# Mutating a minibinder against calcium-binding protein 39

The target is calcium-binding protein 39 from flowering plants (Mesangiospermae).

Target sequence: MSFSFFKPSRPKTPQELVKAIKDCLTALDAKIVAEVQALKKALEEVEKNFATMRVMLCGDGEVEPNMDQVSQLTLEICKEDVLALFIHKLPILGWEARKDLVHCWSILLKQKGDSTYCCVQYLENHLELLDFLVVSYDNKEIALNCGNILRECIK

Starting binder sequence: MKKEFEELLKEIKDPELAKKILNLTDLFEKYLKEKLKKGEISKKEFEERMEKYYKVIIALIKKINQ

Here is the predicted structure of the unmutated complex.
Amino acid sequence: MSFSFFKPSRPKTPQELVKAIKDCLTALDAKIVAEVQALKKALEEVEKNFATMRVMLCGDGEVEPNMDQVSQLTLEICKEDVLALFIHKLPILGWEARKDLVHCWSILLKQKGDSTYCCVQYLENHLELLDFLVVSYDNKEIALNCGNILRECIK
Amino acid sequence: MKKEFEELLKEIKDPELAKKILNLTDLFEKYLKEKLKKGEISKKEFEERMEKYYKVIIALIKKINQ
């Protein structure tokens, strides 16, 4: 058992300092790897859920979408502020997720319930999202996605 | 860019599309004017953001007309 509280810290020797530096830098590698793997896994889950969402909204070419399900999905997306998440997360999404999002976007904007377009109304009340898209149009990695989303907003 | 934007709007064959673009533009300008009034952005930032908005919308209109 160490009694470090009885002894004040002493200066490290050069050998002790180099060891401490090596250990700290090596520990960063392991931490970075873990964070990268966690992000990769999270992005894979987003891709799976976005593909499911796209199939629910658009069908998969063999099965037509269920319109009651499409209506309810649209209402939940508006209710839970998920449209804001779609826009704000564009820069970190993978290409497949962004493509699915753009497809879903056009369908969502066309959904009309009780004579109102809830997603259009949401955007008109959250113009900071439009501002984000305009600014993000300069980002070459997502410029195409931003443009397609904006095009659907002006149609 | 505003002048070019207005000229392109006159060239749009679909009057409903032109109305939607004008409405969205009015809403966006109002949004930025409110931020300017609250001191959240400067007059320079307002002018720069409106210029960027026009540039982006002009590019989109040109792609629609292709």

All structures and binding effects described here are predicted by computation, not measured.

Mutant 1. Carrying V56I+I61V, the binder is predicted to attach to the target more firmly. Both positions lie in its third helix. Val56 touches the target's Tyr137, and isoleucine, one carbon larger, also reaches the target's Val134. Val61 grazes the target's Ile154, where Ile61 had no lasting contact, and the binder's Leu17 now meets Ile154 too. Fuller coverage of these nonpolar side chains probably helps, and both mutations are kept.

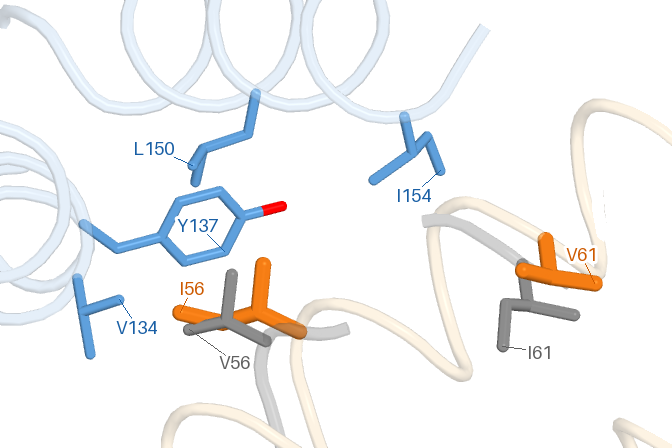
V56I+I61V near Val134, Tyr137, Leu150 and Ile154, with old side chains in gray, new ones in orange and target residues in blue. Each close-up shows one of several predicted models, with close polar atoms joined by dashes; the discussion ignores those that don't recur across predictions.

Mutant 2. The predicted verdict on Y31K+I64L is reduced binding. Tyr31, in the binder's second helix, lies across the target's Leu127, Glu128 and Asp131. Lysine forms a salt bridge to Glu128 but gives up Asp131. In the third helix, Ile64 rests against the target's Arg151, whereas leucine only brushes Arg151 and Ile154. A new charge pair apparently fails to repay the looser fit, and both mutations are dropped.

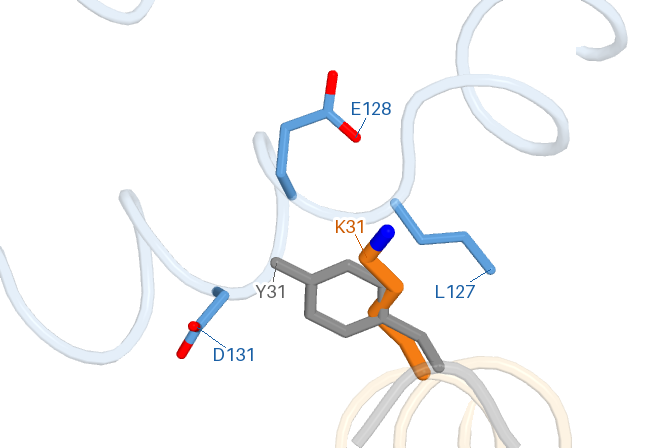
Y31K beside the target's Leu127, Glu128 and Asp131.

Mutant 3. Binding after R49K+L60M, both in the third helix, is computed to be weaker. Lysine keeps Arg49's salt bridge to the target's Asp131 but no longer reaches the target's Val135. Methionine keeps Leu60's contacts with the target's Gly147 and Arg151 but leaves Leu150, which the binder's Ile56 picks up. Each substitution preserves charge or nonpolar character while losing a contact, so either could be responsible. Neither is kept.

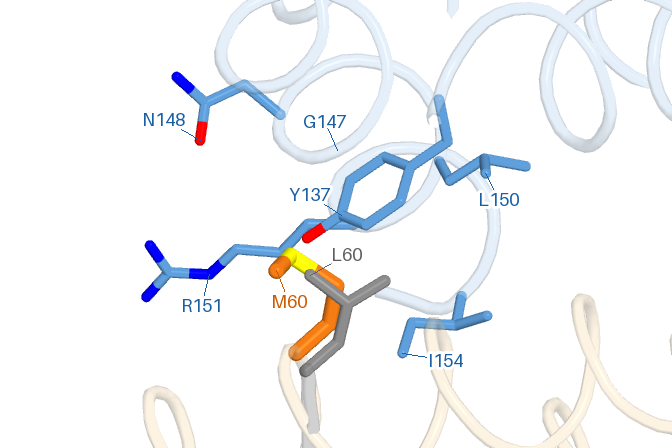
L60M among the target's Tyr137, Gly147, Leu150, Arg151 and Ile154.

Mutant 4. Once I21V+K35N is made in the second helix, the modelled interaction with the target is strengthened. Val21 touches the target's Ile154 just as Ile21 did, and the binder's Ile64 now joins it there. Asn35 loses the faint contact that Lys35 had with the target's Asp131. Perhaps the smaller valine lets its neighbors settle around Ile154, though the contacts explain little. This becomes the best design so far.

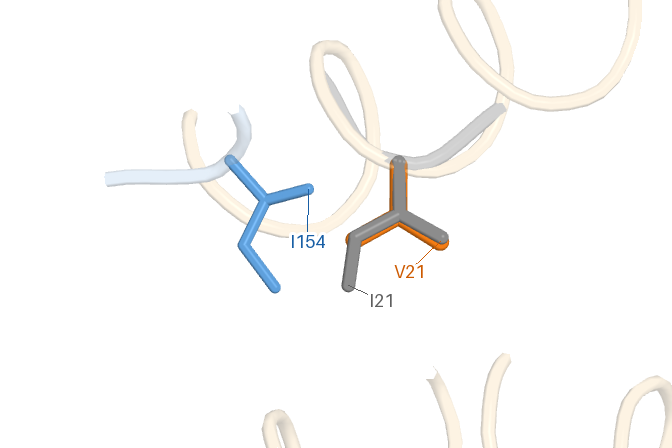
I21V next to the target's Ile154.

Mutant 5. It is the F28Y+E48K variant that is assessed here, and its predicted binding is on par with that of the best design so far. Phe28, in the second helix, lies against the target's Leu130 and Asp131. Tyrosine keeps both, adds a hydrogen bond to Asp131 and touches Val134, as the binder's Tyr53 now does too. Position 48, in the third helix, stays clear of the target with either charge. The extra contacts bring no evident gain in this pairing, which is set aside.

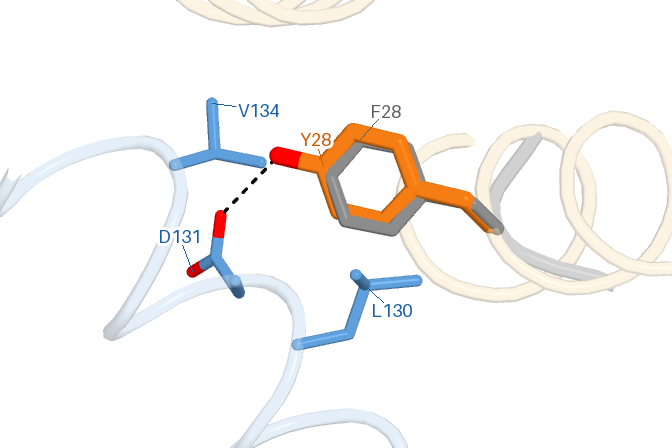
F28Y with the target's Leu130, Asp131 and Val134.

Mutant 6. K20F+L32R, both in the second helix, is expected to weaken the complex with the target greatly. The mutant has no reliable bound arrangement, so only the old contacts offer clues. Lys20 lies along the target's Ile154 and Lys155 and donates a hydrogen bond to the Lys155 backbone, which a phenylalanine side chain cannot do. Leu32 hardly meets the target's Asp131, but a charge in its place might disturb the binder's own fold. Both mutations are discarded.

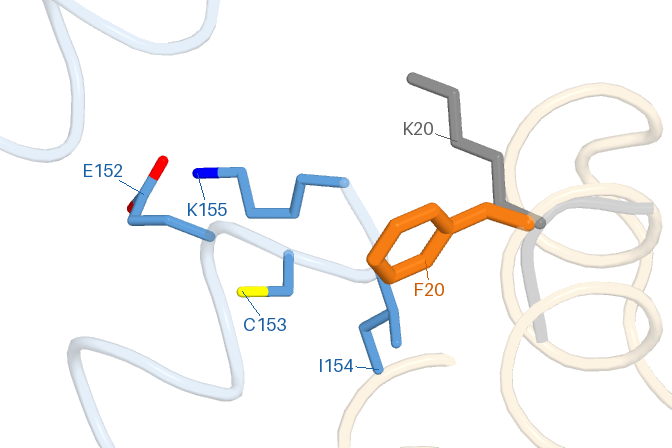
K20F, laid onto the earlier design's pose, near the target's Glu152, Cys153, Ile154 and Lys155.

Mutant 7. Carrying V21Y+L60Q, the binder is predicted to attach much less firmly. Tyr21 still touches the target's Ile154, but the binder's Ile64 loses its hold on that residue, suggesting that the large ring crowds the site. Gln60 gains a hydrogen bond to the target's Arg151 and loses Leu150. New contacts from the binder's Leu24 and Tyr53 do not appear to compensate, and the pair is rejected.

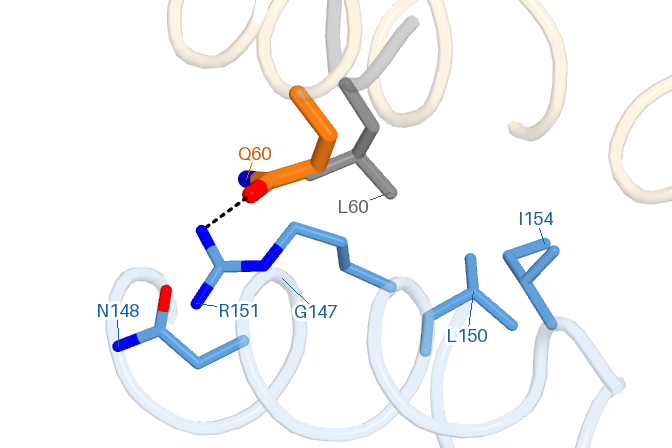
L60Q among the target's Gly147, Asn148, Leu150, Arg151 and Ile154.

Mutant 8. For F28Y+Y53W+K55F, the computed verdict is reduced binding. Tyr28 again forms its hydrogen bond to the target's Asp131. In the third helix, Trp53 presses on the target's Leu130 and Val134, where tyrosine only skimmed Val134, and Phe55 newly grazes the target's Tyr137. Meanwhile, the binder's Leu17 leaves Ile154 and its Arg49 fits less closely against Asp131. The added bulk may shift the binder off established contacts, and none of these mutations is kept.

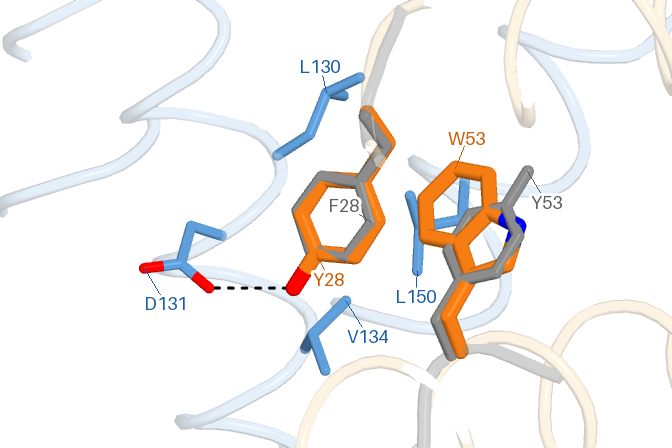
F28Y+Y53W near the target's Leu130, Asp131, Val134 and Leu150.

Mutant 9. Binding after F28Y+L60S is predicted to be stronger. Tyr28 makes the same contacts as in mutant 5. Serine, far smaller than leucine, gives up the target's Gly147 and Leu150 and touches only Arg151. Around it, the binder's Ile56 moves from Val134 to Leu150, its Tyr53 meets Val134, and its Lys63 leans on Arg151. Since F28Y gave no gain alongside E48K, serine is the likelier contributor, perhaps by letting the third helix sit more comfortably. Both mutations are carried forward.

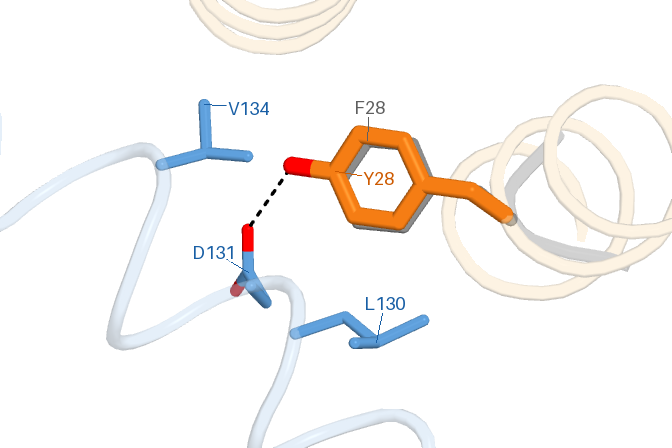
F28Y against the target's Leu130, Asp131 and Val134.

Mutant 10. Once K20Q+K52R+K63D is made, the predicted interaction remains about as strong as in the best design so far. Gln20 keeps the target's Ile154 but loses Lys155 and the backbone hydrogen bond. In the third helix, Arg52 trades lysine's salt bridge with the target's Asp138 for hydrogen bonds to the Val134 and Val135 backbone. Asp63 forms a salt bridge with the target's Arg151, replacing a like-charge pairing, while the binder's Asn23 loses its hydrogen bond to Glu124. Gains and losses may cancel, and the set is not adopted.

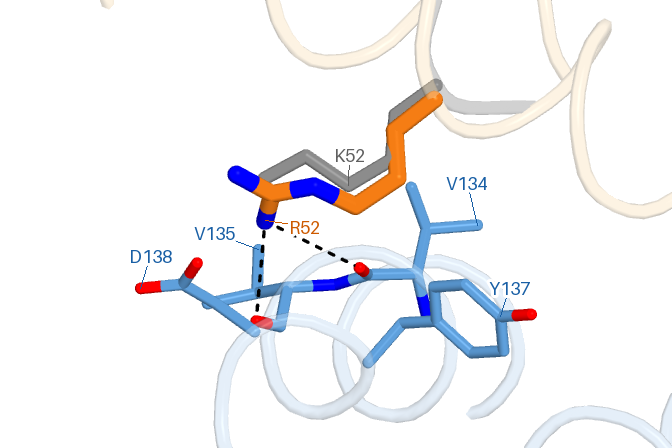
K52R beside the target's Val134, Val135, Tyr137 and Asp138.

Mutant 11. The Y53K+I56V variant is assessed next, and its modelled binding is far weaker than that of the best design so far. No trustworthy placement on the target emerges. The binder's Tyr53 had covered the target's Val134, and its Ile56 had covered Tyr137 and Leu150. Putting a charge beside this nonpolar patch while shortening a neighboring side chain plausibly breaks up the center of the interface. Both mutations are dropped.

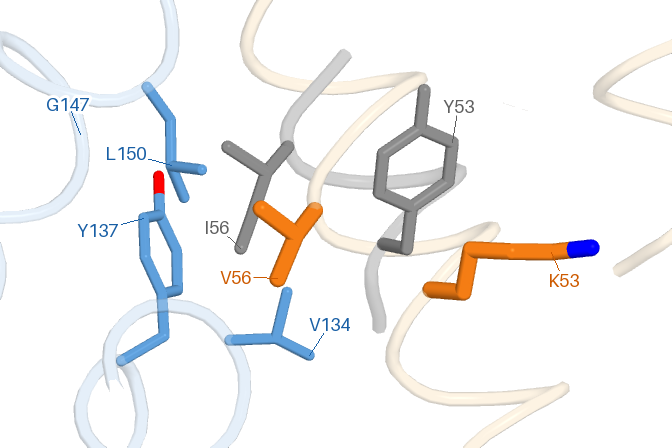
Y53K+I56V near the target's Val134, Tyr137, Gly147 and Leu150.

Mutant 12. K20R+Y28E+K63A is expected to weaken the complex severely, and the binder's position becomes uncertain. Glu28 replaces a ring that lay on the target's Leu130 and Val134, and would bring a negative charge up to the target's Asp131. That makes it the main suspect, although Arg20 also alters the side chain bonded to the target's Lys155, and Ala63 is probably too short to reach the target's Arg151. The set is discarded.

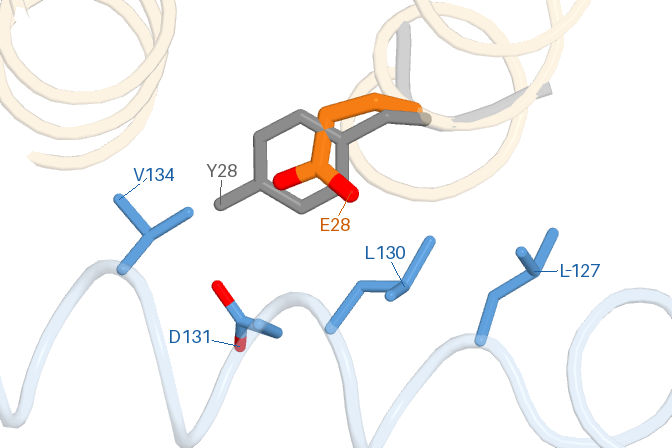
Y28E, laid onto the earlier design's pose, with the target's Leu127, Leu130, Asp131 and Val134.

Mutant 13. Carrying K52Y+I64V, the binder is computed to attach far less firmly. Tyr52 can form a hydrogen bond to the target's Asp138, but it loses the salt bridge and the contact with Val134. Val64 still meets the target's Arg151 and Lys155 but falls short of Ile154. The third helix thus seems to loosen at two separate sites, and neither mutation is kept.

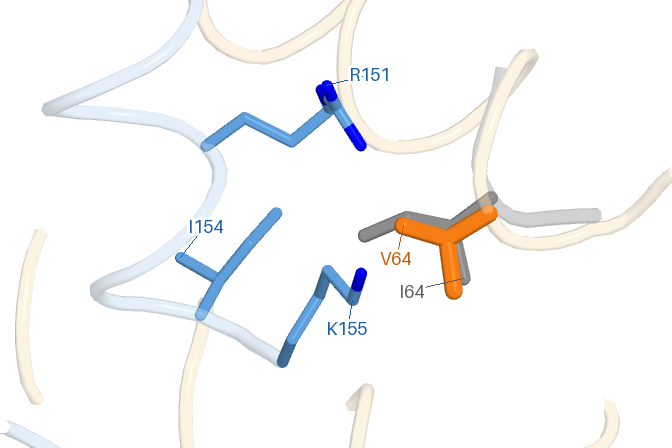
I64V near the target's Arg151, Ile154 and Lys155.

Mutant 14. The predicted verdict on Y31A+L32F is sharply reduced binding, with no dependable model of the complex. Alanine removes the ring that spanned the target's Leu127, Glu128 and Asp131. Phenylalanine adds a ring one position later, but that site only skirted Asp131 and is probably ill placed to substitute. Both mutations are rejected.

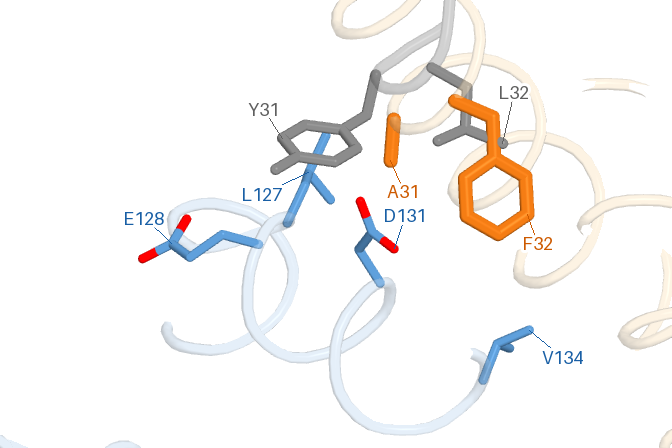
Y31A+L32F near the target's Leu127, Glu128, Asp131 and Val134.

Mutant 15. Binding after Y53W+S60L+K63E is modelled as weaker. Each mutation looks attractive locally: Trp53 adds the target's Leu130, Leu60 regains Gly147 and Leu150, and Glu63 forms a salt bridge with Arg151. However, the binder's Tyr28 loses Val134, and its Ile56 slides from Leu150 back to Val134. As in mutant 8, larger side chains may be displacing their neighbors. The best design so far is unchanged.

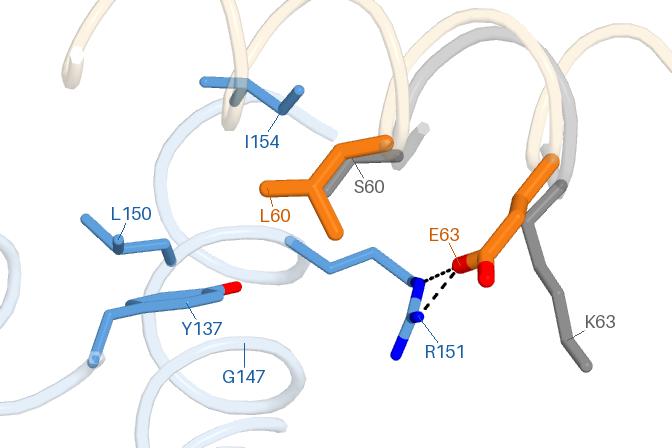
S60L+K63E among the target's Tyr137, Gly147, Leu150, Arg151 and Ile154.

Mutant 16. Once I12V+N23H+I57M is made, the predicted interaction is strengthened. Position 12 sits in a binder loop without lasting target contact, and His23, in the second helix, keeps asparagine's hydrogen bond to the target's Glu124. The clearest change is in the third helix: Ile57 only brushed the target's Ile154, whereas the longer, flexible methionine settles against both Leu150 and Ile154. That nonpolar fit is the likeliest cause, though it is not tested alone. All three mutations are kept.

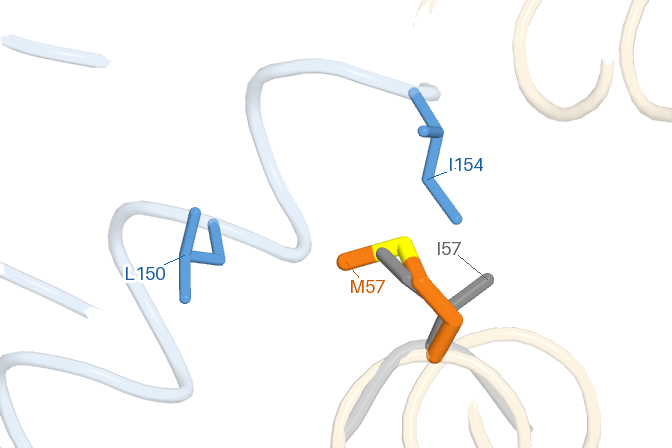
I57M with the target's Leu150 and Ile154.

Mutant 17. For the K52R+I56V variant, predicted binding is weaker than that of the best design so far. Arg52 again exchanges the salt bridge to the target's Asp138 for backbone hydrogen bonds. Val56 retains the target's Tyr137 and Leu150 but loses Val134, which Ile56 reaches in the current design. Since K52R was part of a neutral set in mutant 10, and V56I part of a gain in mutant 1, suspicion falls mainly on valine. Neither mutation is adopted.

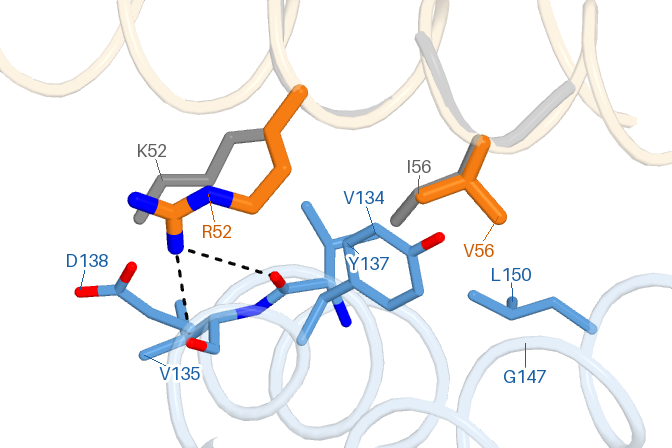
K52R+I56V near the target's Val134, Val135, Tyr137, Asp138 and Leu150.

Mutant 18. M57V+V61Y is expected to weaken the complex greatly. Val57 keeps the target's Ile154 but cannot reach Leu150, and Tyr61 loses even valine's light touch on Ile154. The binder's Leu17 and Lys20 also come away from Ile154. A short side chain at 57 and a bulky one at 61 appear to disrupt the cluster around that residue, so both are dropped.

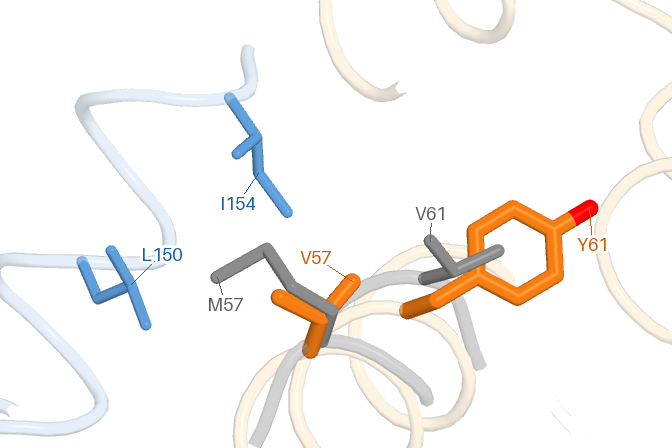
M57V+V61Y beside the target's Leu150 and Ile154.

Mutant 19. Carrying Y31F+I56K, the binder is predicted to attach much less firmly. Phe31 preserves tyrosine's contacts with the target's Leu127, Glu128 and Asp131. Lys56 keeps only the target's Tyr137, losing Val134 and Leu150, and the binder's Lys52 also leaves Val134. A charge in this nonpolar patch is the more probable cause, and the pair is discarded.

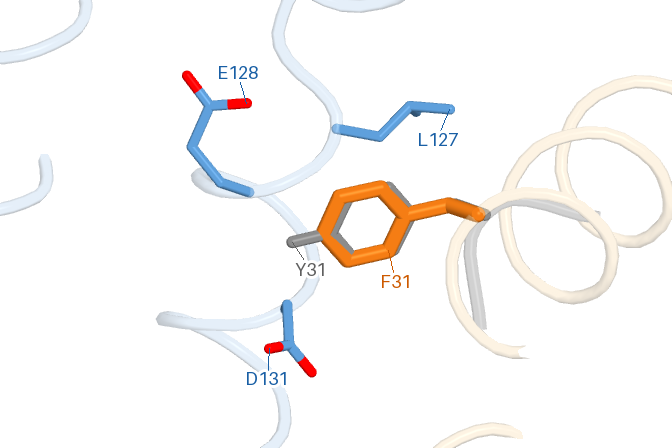
Y31F against the target's Leu127, Glu128 and Asp131.

The best design overall is mutant 16, which carries I12V+I21V+N23H+F28Y+K35N+V56I+I57M+L60S+I61V. It is predicted to bind far more strongly than the starting binder, with a confidently modelled interface.

Final binder sequence: MKKEFEELLKEVKDPELAKKVLHLTDLYEKYLKENLKKGEISKKEFEERMEKYYKIMIASVKKINQ

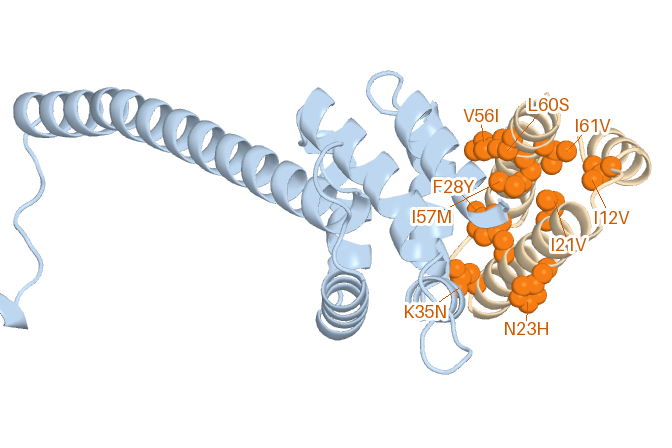
The final complex, with the target in pale blue, the binder in pale orange and side chains that differ from the start as orange spheres.

The predictions favor a binder whose second and third helices cover the target's nonpolar Leu130, Val134, Tyr137, Leu150 and Ile154 with closely fitted side chains. On the binder, that means isoleucine at 56, methionine at 57 and isoleucine at 64, with compact valines at 21 and 61 and a small serine at 60. Aromatic rings are favored at 28, 31 and 53, all tyrosine in the final design. Around this core, the favored design pairs Arg49 with the target's Asp131 and Lys52 with its Asp138, while Lys20 bonds to the target's Lys155 backbone and His23 to its Glu124.

The predictions argue against charges at binder positions 28, 53 and 56, removing the ring at 31, shortening 56, 57 or 64, and adding bulk at 21, 53, 60 or 61. A new salt bridge or hydrogen bond is not by itself enough for a predicted gain. Because every mutant combines mutations, each of these preferences is an inference.